A binder at this site faces a problem of mixed chemistry: acidic side chains and exposed backbone lie close to greasy valines and leucines. It must cover the nonpolar surface without stripping polar groups of water and leaving them unpaired. The target is a Bacillota protein with a fluoroacetyl-CoA-specific thioesterase-like domain, and the binder is a nanobody. All structures and binding effects here are computed, not measured.

Target sequence: MKTAVGEVQGEALTLVNTTNTAIAAESGSLPVLGTPFMLALMEKATCEAVADLLENDETTVGTAMNITHIKASAIGEVITAKAILTEVDGRKLTFHVTARNDKNELVGSGTVERFVVLAEKFLRKVEGK

Starting nanobody: EVQLVESGGGLVQAGGSLRLSCAASGRTSSIRVMGWFRQAPGKERTFVARIYMRSGKTYYADSVKGRFTISRDNAKNTVYLQMNSLKPEDTAIYYCAALTLSASEGGSTYWGQGTQVTVSS

Numbering is sequential along each chain, with no antibody scheme. Mutations are always in the binder, and each mutant is built from and compared with the best design so far.

## Mutant 1: R54K and Y59E

Problem: In which direction do R54K and Y59E, both in CDR2, push predicted binding?

Solution: Upward, so both are kept. Binder R54 forms a salt bridge with target E55 and hydrogen bonds to target N56 and the L54 backbone. Lysine retains only the N56 bond, and binder position 59 makes no lasting contact before or after. The contacts do not explain the gain.

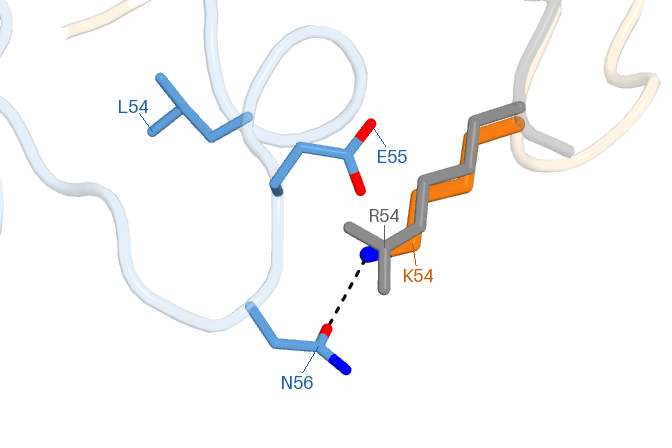
R54K near target L54, E55 and N56, with the old side chain gray, the new one orange and target residues blue. Each close-up shows one of several predicted models, with close polar atoms joined by dashes; a bond that most other predictions lack is treated as absent in the text.

## Mutant 2: Y52H and A103I

Problem: Say whether Y52H in CDR2 with A103I in CDR3 raises predicted binding.

Solution: It doesn't; it lowers it. Histidine gains a hydrogen bond to target D52 but gives up tyrosine's contact with target L53, and binder K57 loses its salt bridge to D52. Isoleucine still lies against target V116, V117 and L118, but loses alanine's backbone hydrogen bond to target E58. Its branched bulk may keep the loop from settling closely.

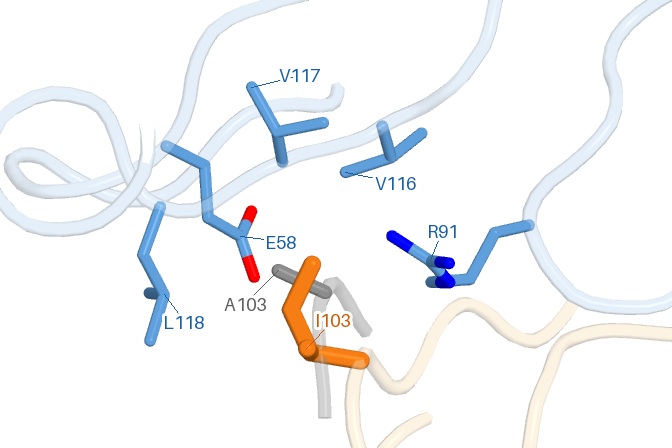
A103I beside target E58, R91, V116, V117 and L118.

## Mutant 3: R32L and Y52V

Problem: Would a mutant with R32L in CDR1 and Y52V be expected to bind better or worse?

Solution: Far worse. Binder R32 bridges to target E55 and E58 and hydrogen-bonds to the target's L53 backbone. Leucine can do neither, and only touches target V8 and L53. Valine leaves target D52 and L53 for E7. The binder shifts, and although its R27 now reaches E55, that apparently cannot compensate.

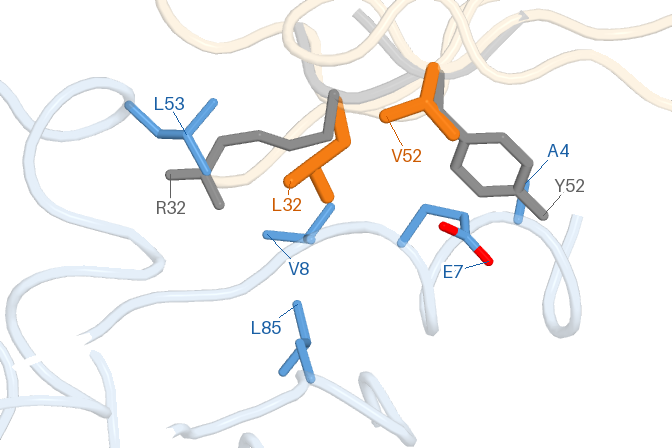
R32L and Y52V near target E7, V8 and L53, with the old binder laid onto the new pose.

## Mutant 4: L99I and S104T

Problem: How would predicted binding shift if CDR3 took on L99I and S104T?

Solution: It would strengthen, and both mutations carry forward. Isoleucine stays on target V5 but releases target V88, which binder T109 now covers. Serine had no steady partner, whereas threonine rests on target L118. Its extra methyl group plausibly suits that greasy neighbor, though the two effects cannot be separated.

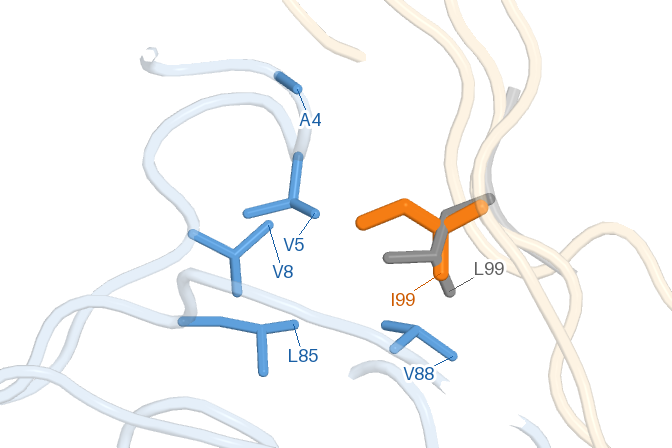
L99I near target A4, V5 and V88.

## Mutant 5: G106E and G107F

Problem: In which direction do G106E and G107F in CDR3 push predicted binding?

Solution: Sharply downward, with no reliable pose emerging. Binder G106 only grazes target G90 and R91, but G107 shares a backbone-to-backbone hydrogen bond with G90. Glycine permits close approaches and unusual backbone angles, so adding side chains may spoil this fit.

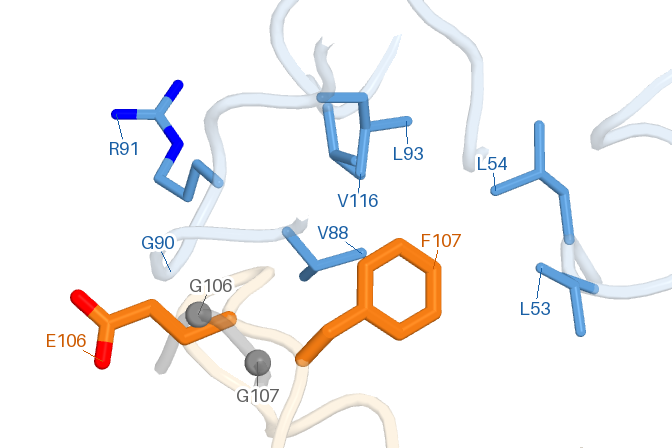
G107F and G106E near target V88, G90 and R91.

## Mutant 6: L101I and G107E

Problem: Say whether L101I with G107E, both in CDR3, raises predicted binding.

Solution: It doesn't; it lowers it greatly. Isoleucine preserves leucine's contact with target V116 and adds target R91. Glutamate loses the bond to target G90 and finds no steady partner, and the binder moves. Losing glycine is the likelier cause, though it is not isolated.

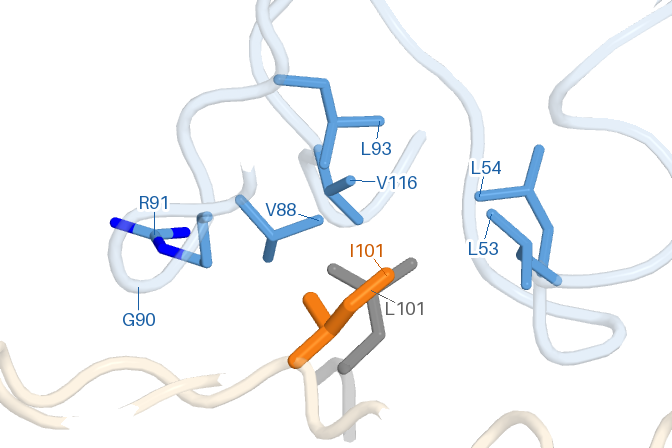
L101I near target G90, R91 and V116.

## Mutant 7: L101T and A103Q

Problem: Would the CDR3 mutant with L101T and A103Q be expected to bind better or worse?

Solution: Much worse, and its placement is uncertain. Binder L101 and A103 both sit on target V116, with A103 also covering target V117 and L118. Polar replacements probably pay to shed water against this nonpolar strand, and glutamine may also be too long.

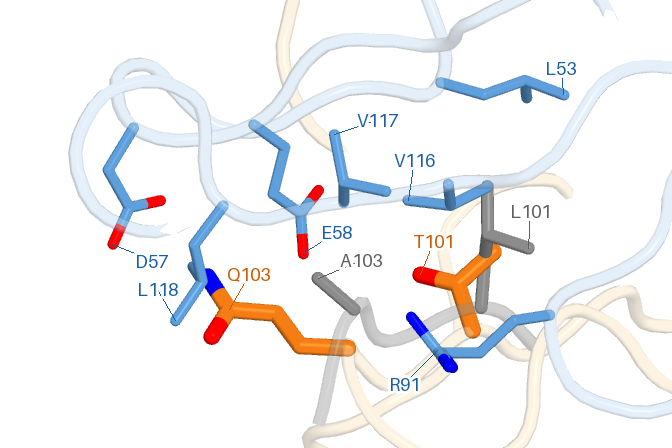
A103Q and L101T, laid onto the earlier design's pose, near target E58, V116 and L118.

## Mutant 8: R32E and G107W

Problem: How would predicted binding shift with R32E in CDR1 and G107W in CDR3?

Solution: It would weaken severely, leaving no dependable pose. Glutamate puts negative charge where arginine paired with target E55 and E58. Tryptophan puts the largest side chain where glycine met the target's G90 backbone. Either could be enough.

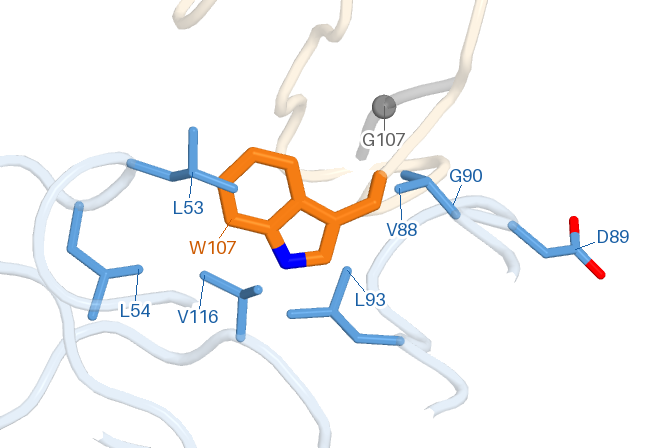
G107W, laid onto the earlier design's pose, near target V88, D89 and G90.

## Mutant 9: R32M and T100M

Problem: In which direction do R32M in CDR1 and T100M in CDR3 push predicted binding?

Solution: Steeply downward, and no pose can be trusted. Methionine is long and flexible like arginine but has no charge to offer target E55 and E58. Binder T100 only brushes target V88, so the missing salt bridges are the more obvious suspect.

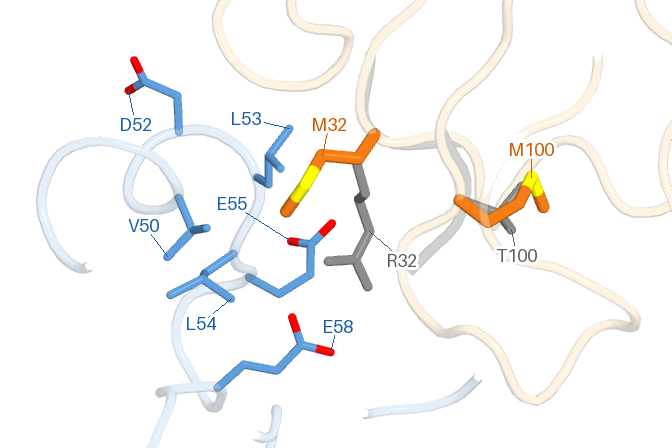
R32M and T100M, laid onto the earlier design's pose, near target L53, E55 and E58.

## Mutant 10: R32D and S108T

Problem: Say whether R32D in CDR1 with S108T in CDR3 raises predicted binding.

Solution: It doesn't; binding falls a long way, with no credible pose. Aspartate is short and should repel the target glutamates that arginine paired with. S108T is a milder change, at a position that hardly meets target V88.

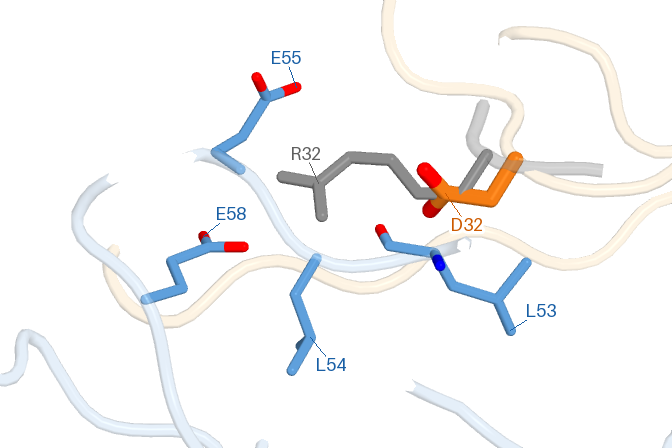
R32D near target L53, E55 and E58.

## Mutant 11: V33A and L101V

Problem: Would a mutant with V33A in CDR1 and L101V in CDR3 be expected to bind better or worse?

Solution: Better, and it becomes the best design so far. Alanine nearly lets go of target L53, while valine keeps leucine's contact with target V116. Binder F37 and T109 both gain contact with target A4. Smaller nonpolar side chains may let the surfaces settle together, but neither mutation can take sole credit.

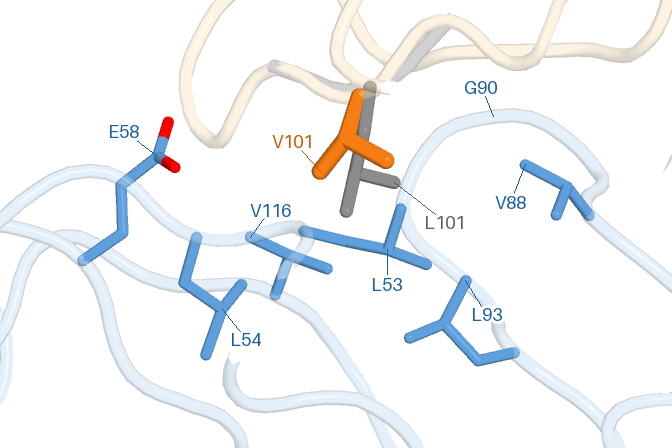
L101V near target L53, V88 and V116.

## Mutant 12: Y52A and S108G

Problem: How would predicted binding shift with Y52A in CDR2 and S108G in CDR3?

Solution: It would weaken. Tyrosine lies across target D52 and L53, whereas alanine scarcely reaches D52. Binder S55 gains a hydrogen bond to D52, but binder K57 loses its salt bridge, as with histidine and valine at binder position 52. The tyrosine ring may help organize this patch. Binder position 108 stays marginal to target V88.

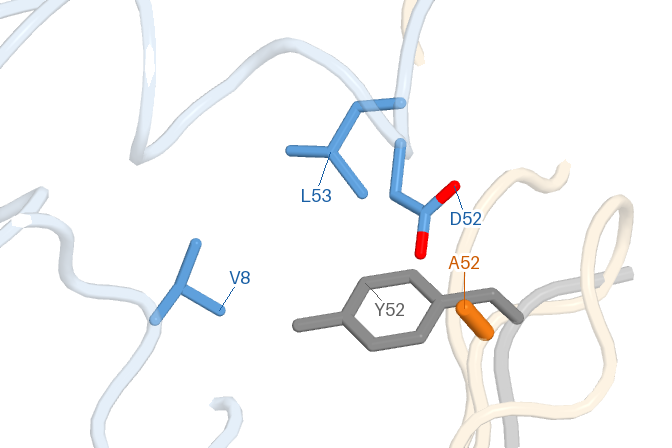
Y52A near target V8, D52 and L53.

## Mutant 13: R32Y and T104G

Problem: In which direction do R32Y in CDR1 and T104G in CDR3 push predicted binding?

Solution: Strongly downward, with no convincing pose. Tyrosine can donate a hydrogen bond but cannot replace arginine's salt bridges to target E55 and E58. Glycine, meanwhile, removes the side chain that rested on target L118.

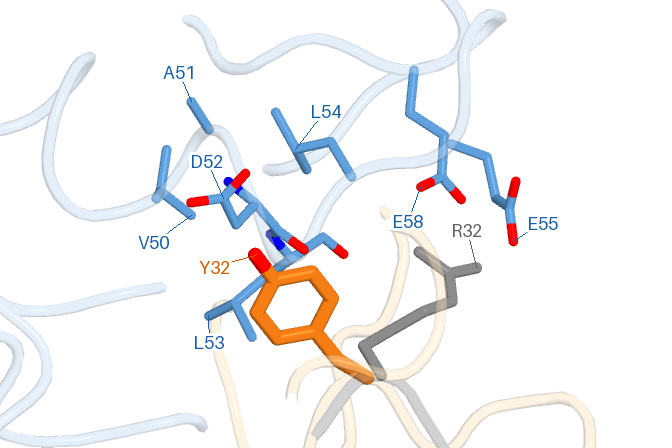
R32Y, laid onto the earlier design's pose, near target L53, E55 and E58.

## Mutant 14: R50G and I99R

Problem: Say whether R50G in CDR2 with I99R in CDR3 raises predicted binding.

Solution: It doesn't; it lowers it substantially. Glycine loses binder R50's hydrogen bond to the target's E7 backbone and its contact with target V8. The new arginine bridges to E7 and bonds to the target's L85 backbone, but abandons target V5. Binder T109 and W111 also leave target A4. The new polar bonds apparently do not repay the lost packing.

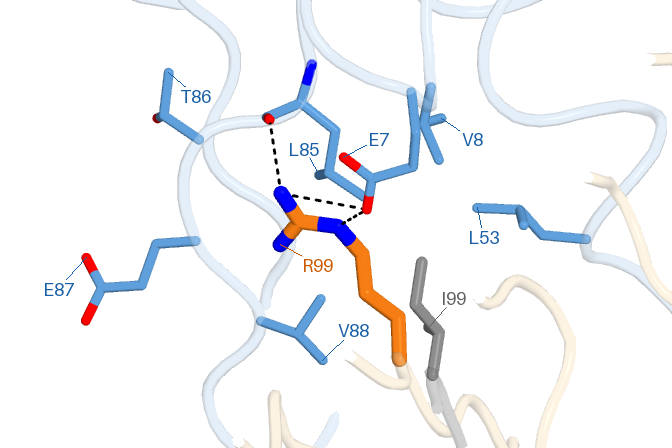
I99R near target E7, L85 and V88.

## Mutant 15: V101L and S108P

Problem: Would the CDR3 mutant with V101L and S108P be expected to bind better or worse?

Solution: Far worse. Leucine touches target V116 just as valine does, and proline loses serine's faint contact with target V88. Nearby, binder G107, T104 and T109 part from target G90, L118 and V88, respectively. Earlier designs made those contacts with leucine present, so the rigid proline probably distorts the loop.

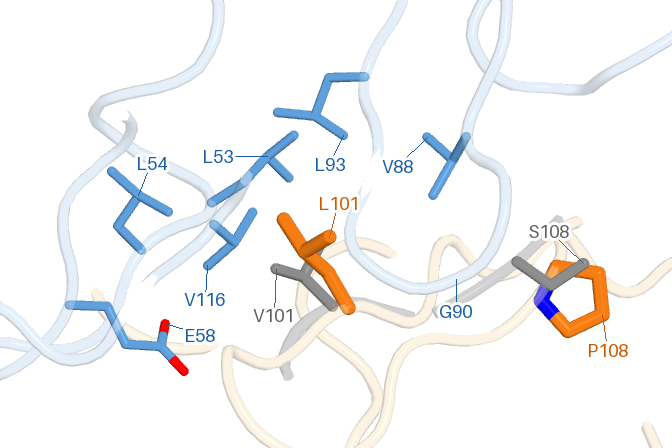
V101L and S108P near target V88, G90 and V116.

## Mutant 16: R32P and S102R

Problem: How would predicted binding shift with R32P in CDR1 and S102R in CDR3?

Solution: It would weaken greatly. Proline keeps only a contact with target L53. Binder position 102, formerly at the fringe, takes over the salt bridges to target E55 and E58 and the bond to the L53 backbone. The contacts thus leave the loss unexplained; proline may strain CDR1, or the new arginine may fit awkwardly.

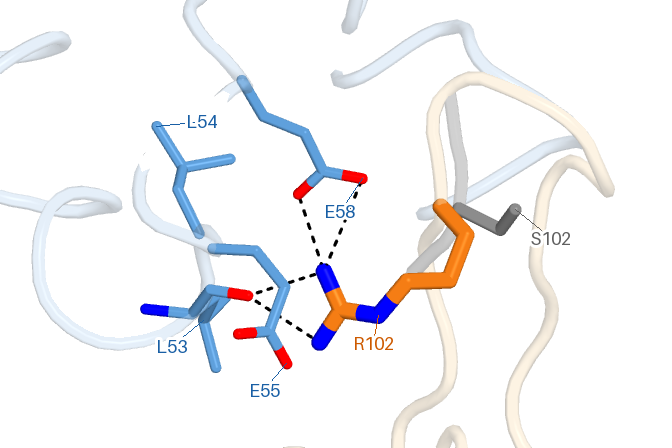
S102R near target L53, E55 and E58.

## Mutant 17: R32K and T104G

Problem: In which direction do R32K in CDR1 and T104G in CDR3 push predicted binding?

Solution: Downward. Lysine keeps the salt bridges to target E55 and E58 but loses the bond to the target's L53 backbone, and glycine leaves target L118. Mutant 13 differs only in having tyrosine in place of this lysine and fares considerably worse, which suggests that positive charge matters here.

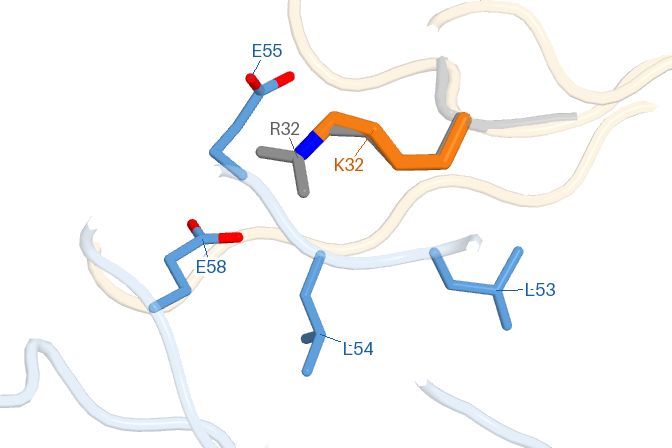
R32K near target L53, E55 and E58.

## What this target wants

The best design overall is mutant 11, which carries V33A, R54K, Y59E, L99I, L101V and S104T. It is predicted to bind far better than the start, with a confidently modelled interface.

Final nanobody: EVQLVESGGGLVQAGGSLRLSCAASGRTSSIRAMGWFRQAPGKERTFVARIYMKSGKTEYADSVKGRFTISRDNAKNTVYLQMNSLKPEDTAIYYCAAITVSATEGGSTYWGQGTQVTVSS

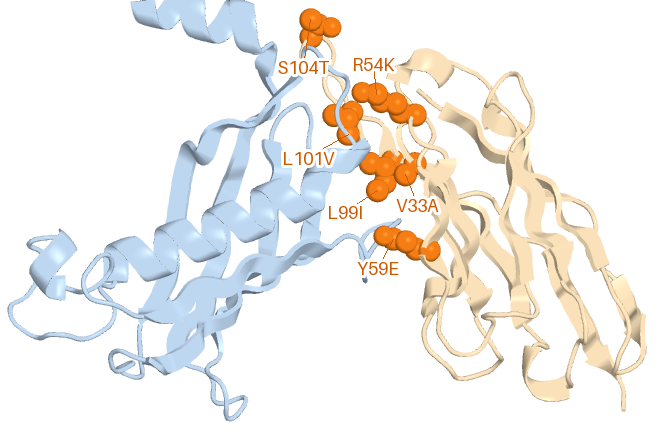
The whole final complex, with the target pale blue, the binder pale orange and side chains that differ from the start as orange spheres.

Because the mutations come in pairs, preferences at single positions are inferences. The predictions favor arginine at binder position 32, where it serves target E55, E58 and the L53 backbone together. In CDR2 they favor R50 against target E7 and V8, and Y52 over target D52 and L53, with K57 pairing with D52.

In CDR3 they favor modest, largely nonpolar side chains: I99 on target V5, V101 and A103 along the target's V116 strand, and T104 on target L118. Binder position 107 appears to need glycine to meet target G90. Binder F37, T109 and W111 complete the cover over target A4.

The predictions disfavor neutral or acidic residues at binder position 32, smaller ones at 52, bulk at 103, any side chain at 107 and proline at 108. They also weigh against moving an arginine elsewhere, even when it makes salt bridges from its new position.